# Nanobody Recognition of a Bacterial Ribonuclease P Protein

The target is the ribonuclease P protein component from Bacteroidota, and the binder is a nanobody.

Target sequence: MRPFGFPKSERLNSKKSIETIFLSGKSAFYFPLKAIFTLEDLTGEQAPSQALFVVPKKRFKRAVDRNKLRRRIRESYRLNKHLLNSWCLENKKLIKIAIIYITSEECDYSVIEKAIERLIIEITLNPETNQLTEESK

Starting nanobody: QVQLVESGGGLVQAEGSLRLSCLVSGDGVRLKDIGWYRQAPGKQREFVARIIGSDYTQYADSVRGRFTISKDNSKKTLYLQMGSLQPEDTAVYYCRLVYYGTYWGQGTQVTVSS

Here is the predicted structure of the unmutated complex.
């Protein structure tokens, strides 16, 4: 298995899980991306993160344009997810995350990758997020 | 295979300065979560400073304002500029990289005399 893979176990595809993150998830923002996520205890041999990538149809009418941007987001995430996975493993947490493209501008890969890095930083280093990973206070 | 080699430690008088280096080797390695930890005799290893992503830095409260972390991605090298050194900074300093696992160097001794 390649170290930069995005296996099925890391894909967020449960209808219930997707509904939960959009109803009650926390958010993080760094242009041109928004992340909505939930944290739960990591149990068994689950992957520490599950992700999906959204490019809204209202911003890009052609599927080819949406797929191009989604591929850029996915590749950026794939190359940097070890930062998020390491944090999850250290804290024994499972993150379920939706990464959403929030502009009508077609951004370059480097802009998208910077945003991925900053979203991971906000999620893992934000004191509010650290309080959410504790079971009781 | 990923390897970390620290250098730049030594003996220095209080209020002095030292610059530590950590050379990272390994094909395709990216310095996206890399930092310094230290361990004084009889104590647990403790965080000193780290860089996350391209430029986000964190410092332990005990070193903030006195130490500066930086990196050179082209040389695969992490640095720690230590100023205003005090005897309590005496420790073995370790480089730590998170890259599909956690890697540690073997450490470099820093001794600050009063």

Every structure and every binding outcome below is a computed prediction, not a laboratory result.

## CDR3: position 100

Residues are numbered sequentially along each chain as shown. The starting nanobody is the first baseline, and round 1 makes the mutation Y100W in its CDR3. The mutant is predicted to bind about as tightly as the baseline, which stays in place. Tyr100 of the binder packs on the target's Pro3, Phe4 and His82, and its side chain hydrogen-bonds to the backbone of Pro3. Trp100 keeps all of this and adds packing on Lys81, while Asp33 of the binder gains contact with the target's Leu83. Both residues are large and aromatic with a polar group, which probably explains why the swap changes so little.

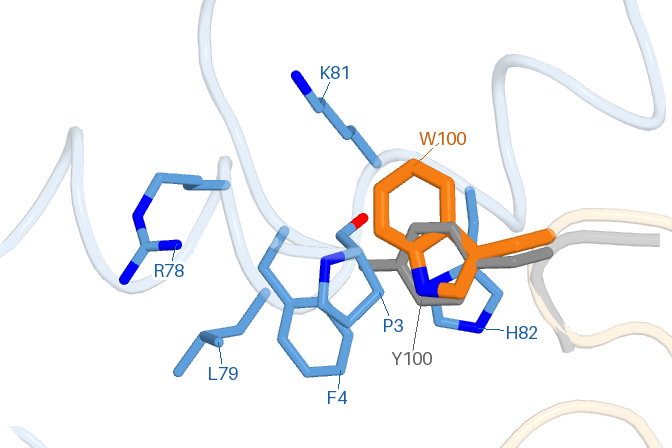
Close-up of Y100W, with the old side chain in gray, the new one in orange and target residues, including Pro3, Phe4 and His82, in blue. Only one of the repeated predictions is pictured each time, with dashes for its possible hydrogen bonds; a bond that most other predictions lack is treated as absent in the text.

## CDR2: positions 53, 55 and 56

Round 2 turns to CDR2 with D55V. This mutation is predicted to bind more weakly, so the baseline is unchanged. Asp55 of the binder forms salt bridges with Lys114 and Arg118 of the target. Val55 has no reliably modelled position, so its own contacts cannot be read. What is certain is that valine carries no charge, and the likely cost is the loss of attraction to two basic residues.

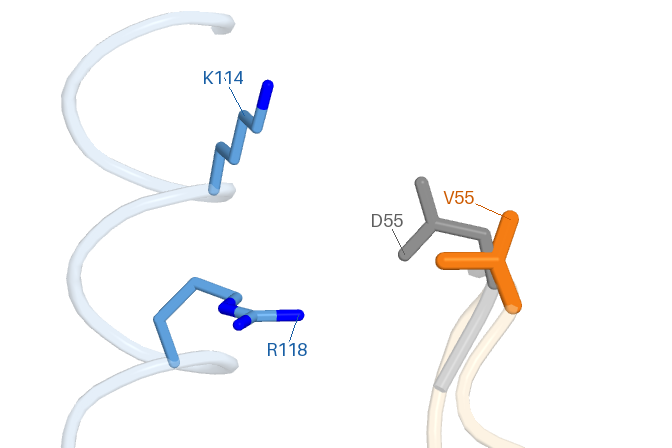
Close-up of D55V beside the target's Lys114 and Arg118.

Round 3 tests G53H, next to Ser54 in the same loop. It is predicted to bind much more weakly, and the baseline holds. Gly53 only grazes the target's Glu117, so little direct contact is at stake. The model does not place His53 with confidence, and the contacts therefore leave the size of the drop unexplained. One possibility is that a bulky ring does not fit where glycine, with no side chain, sits easily.

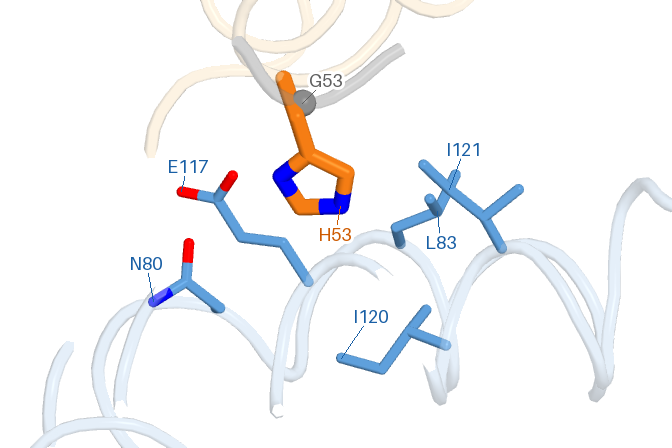
Close-up of G53H near the target's Leu83, Glu117 and Ile121.

In round 4, D55E keeps the negative charge and lengthens the side chain. It too is predicted to bind more weakly than the baseline, which remains. Asp55 bridges the target's Lys114 and Arg118, whereas Glu55 has no dependable modelled position. Since charge is conserved, the extra length is the natural suspect, though the model cannot show how it interferes.

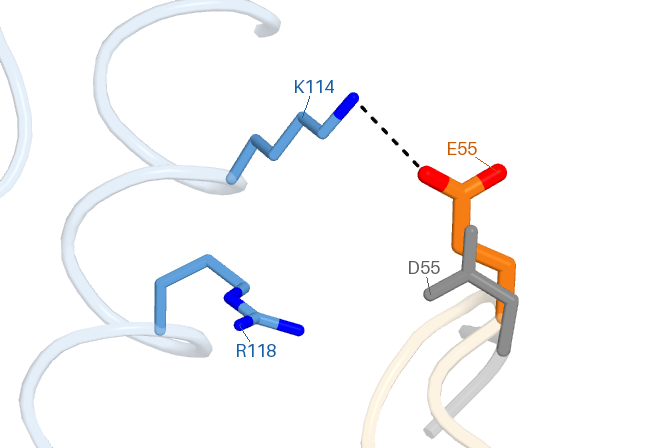
Close-up of D55E beside the target's Lys114 and Arg118.

Round 5 brings Y56Q, which replaces an aromatic residue with a smaller polar one. The mutant is predicted to bind more weakly, and the baseline is kept. Tyr56 of the binder packs on the target's Ile121 and Leu125, a greasy patch on a helix. Gln56 is not confidently placed. A polar amide is probably a poorer partner for these two aliphatic side chains than a broad aromatic ring.

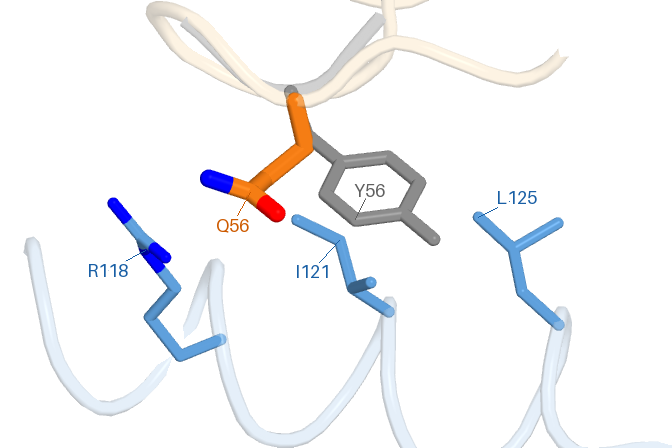
Close-up of Y56Q by the target's Arg118, Ile121 and Leu125.

## CDR1: positions 30 and 32

Round 6 moves to CDR1 with R30L. It is predicted to bind more tightly, so the nanobody carrying Leu30 becomes the new baseline. Arg30 comes near the target's Leu79 and Glu113 without making much of either. Leu30 instead packs on Phe4 and His82. Around it, Lys32 of the binder gains packing on His82, while Tyr100 gives up its contact with Phe4. The gain plausibly comes from matching a nonpolar side chain to a partly aromatic surface.

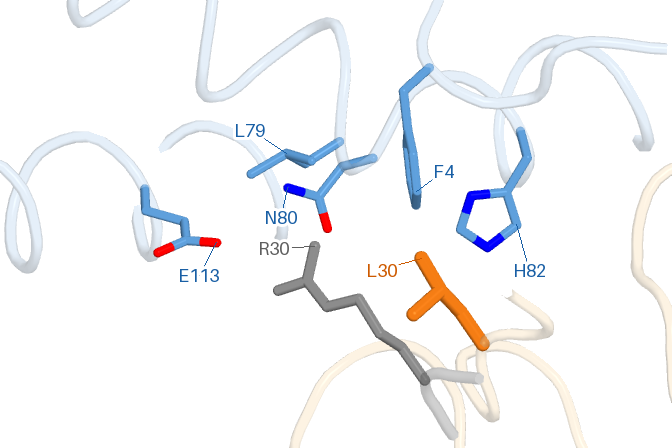
Close-up of R30L near the target's Phe4, Leu79, His82 and Glu113.

Round 7 adds K32Q to that baseline. The result is predicted to bind much more tightly, and the nanobody with Leu30 and Gln32 is carried forward. Lys32 makes a salt bridge with the target's Glu117, hydrogen-bonds to Asn80, and packs on His82 and Leu83. Gln32 gives up the salt bridge but keeps the packing, and its side chain hydrogen-bonds to His82, Ser86 and the backbone of His82 and Leu83. Elsewhere in the binder, Tyr100 trades Pro3 for Leu89, and Thr102 gains a hydrogen bond to Glu90. A neutral amide seems to suit this polar stretch of helix better than a charge, although the shifts in CDR3 may contribute too.

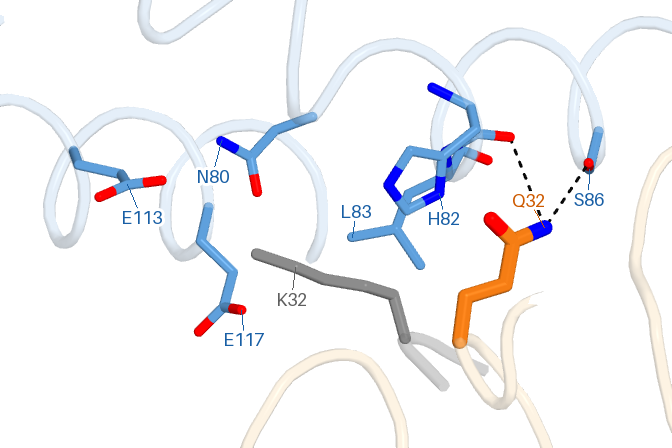
Close-up of K32Q near the target's Asn80, His82, Leu83, Ser86 and Glu117.

## CDR2 against the new baseline

Round 8 returns to position 55 with D55M. It is predicted to bind more weakly, and the baseline stands. Asp55 still forms salt bridges with the target's Lys114 and Arg118, despite lying close to the like-charged Glu117. Met55 makes no steady contact with the target, and the neighbouring Ser54 loses its hydrogen bond to Lys114. Methionine is uncharged, so it probably cannot repay what the acid provides.

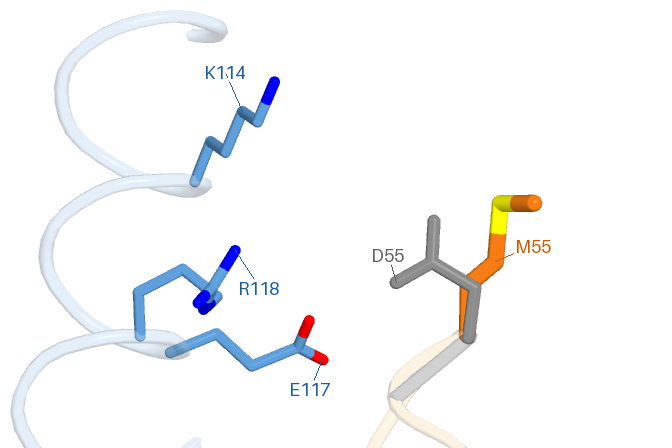
Close-up of D55M with the target's Lys114, Glu117 and Arg118.

In round 9 the mutation is G53M. It is predicted to bind more weakly, leaving the baseline as it was. This outcome is instructive because Met53 does find partners: it packs on the target's Asn80, Leu83, Glu117 and Ile121, which Gly53 at most brushes against. Tyr100 also gains a hydrogen bond to His82. Yet Gln32 loses both its packing on His82 and its hydrogen bonds to that residue. The added bulk may be paid for by the disturbed CDR1 contacts.

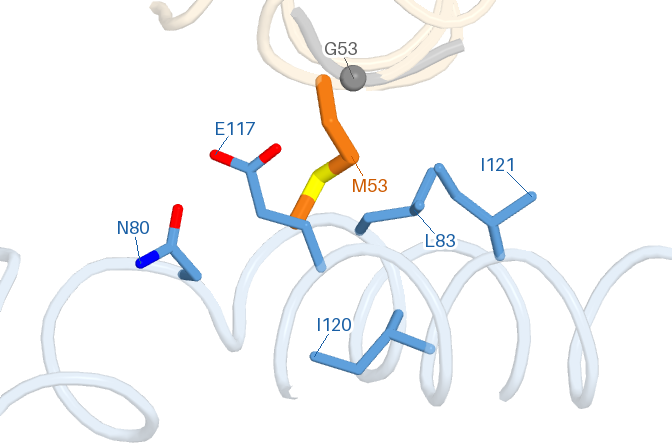
Close-up of G53M with the target's Asn80, Leu83, Glu117 and Ile121.

## CDR1 and CDR3 against the new baseline

Round 10 tries Q32Y in CDR1. The mutant is predicted to bind more weakly, so Gln32 stays. Tyr32 packs on the target's His82 and Ser86 but has none of glutamine's hydrogen bonds, and it no longer touches Leu83. Leu30 loses its packing on Phe4 and His82, and Tyr100 loses its hydrogen bond to Asn85, while Gln58 picks up Leu125 and Tyr100 picks up Ser86. An aromatic ring is larger than the amide it replaces, and it probably crowds this spot.

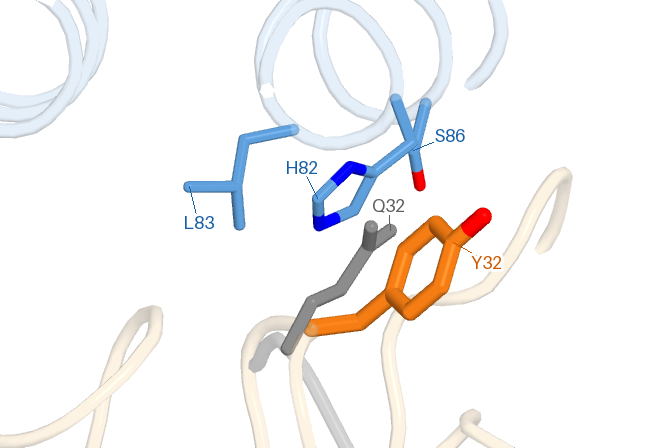
Close-up of Q32Y with the target's His82, Leu83 and Ser86.

Round 11 makes Y100F in CDR3, removing only a hydroxyl group. Binding is predicted to be essentially unchanged, and the baseline keeps its tyrosine. Tyr100 packs on the target's His82, Asn85 and Leu89, hydrogen-bonds to Asn85, and uses its backbone to hydrogen-bond to Ser86. Phe100 retains the packing and the backbone bond, adds packing on Ser86, and loses the bond to Asn85. Gln32 also drops its bond to the backbone of His82. The aromatic ring therefore appears to matter more here than the hydroxyl.

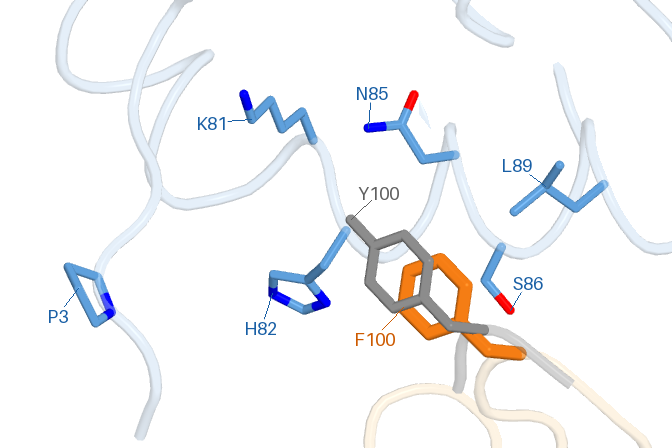
Close-up of Y100F with the target's His82, Asn85, Ser86 and Leu89.

## CDR2: positions 55 and 56

Round 12 is Y56H. It is predicted to bind more weakly, and the baseline does not move. His56 still packs on the target's Ile121 and gains a hydrogen bond to Arg118, but contact with Leu125 disappears, as does Ser54's hydrogen bond to Lys114. The smaller, more polar ring probably covers the aliphatic patch less well than tyrosine.

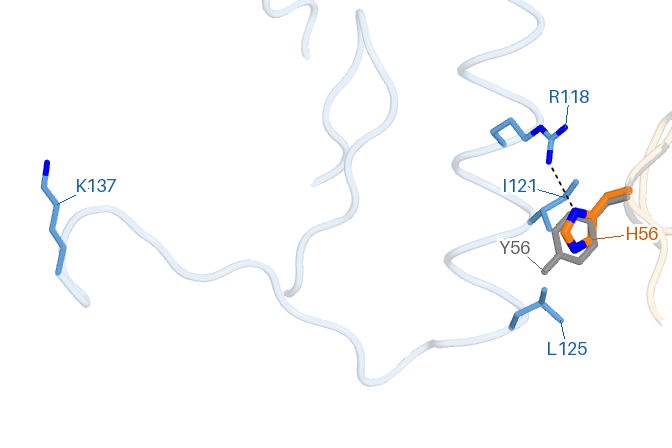
Close-up of Y56H near the target's Arg118, Ile121 and Leu125.

Round 13 places a small polar residue at position 55 with D55T. It is predicted to bind more weakly, so Asp55 remains. The salt bridges to the target's Lys114 and Arg118 are gone, Thr55 makes no lasting contact, and Ser54 again loses its bond to Lys114. Polarity without charge does not appear to be enough.

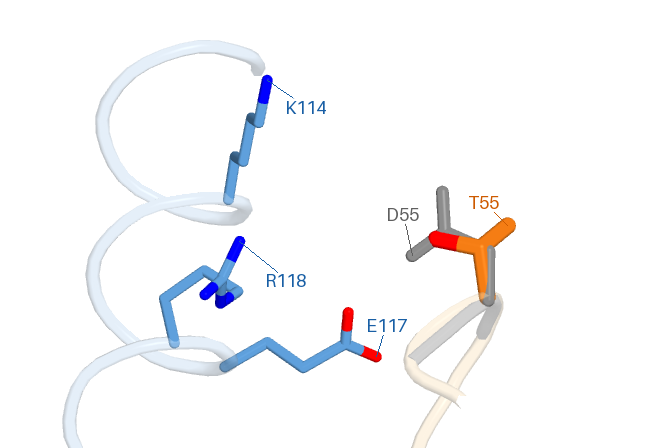
Close-up of D55T with the target's Lys114, Glu117 and Arg118.

Round 14 repeats Y56Q, now with Leu30 and Gln32 present. It is predicted to bind much more weakly, and the baseline is retained. This time Gln56 has a modelled position: it hydrogen-bonds to the target's Arg118 and packs on Ile121, but misses Leu125. Gln32 also loses its contacts with His82, though Tyr100 gains a hydrogen bond to that residue. A new polar contact evidently does not make up for the lost aromatic surface.

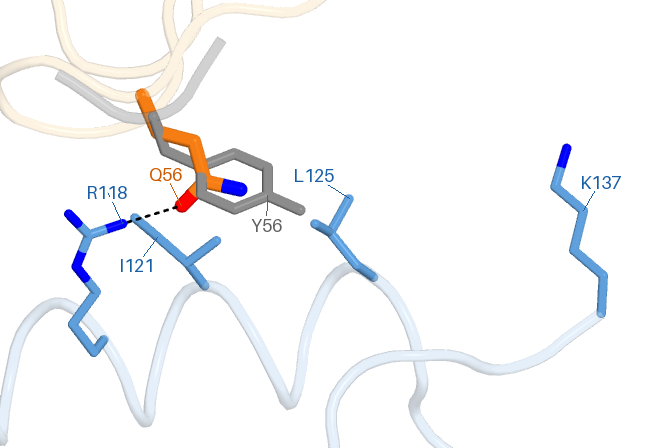
Close-up of Y56Q near the target's Arg118, Ile121 and Leu125.

## CDR3: charge at position 100

Round 15 puts a positive charge in CDR3 with Y100R. It is predicted to bind much more weakly, and the baseline is kept. Tyr100's packing on the target's His82, Asn85 and Leu89 has no confirmed replacement, because Arg100 is not reliably placed. Arginine is flexible, charged and not aromatic, so it is probably a poor stand-in for the ring.

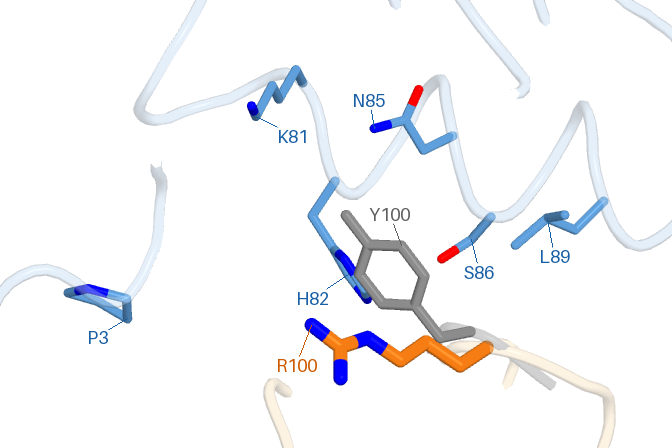
Close-up of Y100R with the target's His82, Asn85, Ser86 and Leu89.

## The resulting nanobody

The best design overall is the starting nanobody with R30L and K32Q. It is predicted to bind much more tightly than the start, and its modelled interface carries moderate confidence.

Final nanobody: QVQLVESGGGLVQAEGSLRLSCLVSGDGVLLQDIGWYRQAPGKQREFVARIIGSDYTQYADSVRGRFTISKDNSKKTLYLQMGSLQPEDTAVYYCRLVYYGTYWGQGTQVTVSS

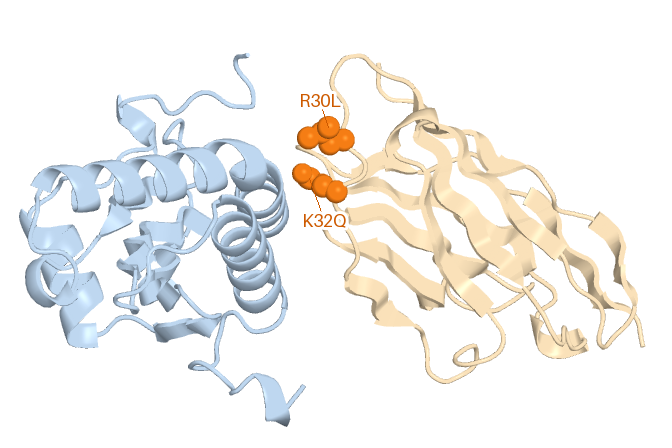
The whole final complex, with the target in pale blue, the nanobody in pale orange and the side chains that differ from the start as orange spheres.

## What this target wants from a binder

The predictions favor an aspartate at position 55, facing the target's Lys114 and Arg118. Uncharged replacements are all predicted to be weaker, and so is the longer glutamate, so both charge and size seem to count. Position 56 favors tyrosine over Ile121 and Leu125; histidine and glutamine gain polar contact in some models but still fall short.

Position 53 favors glycine, and even a side chain that finds contacts is predicted to cost binding. At position 32, neutral glutamine is preferred to both lysine and tyrosine beside His82, Leu83 and Ser86. Leucine at position 30 suits Phe4 and His82, though only arginine is available for comparison.

Position 100 calls for an aromatic residue near His82. Phenylalanine matches tyrosine in the later baseline, and tryptophan does so in the starting one, while arginine is best avoided. Ile52, Ser54, Tyr99 and Thr102 also touch the target in the final model, but they are never varied, so their importance remains open.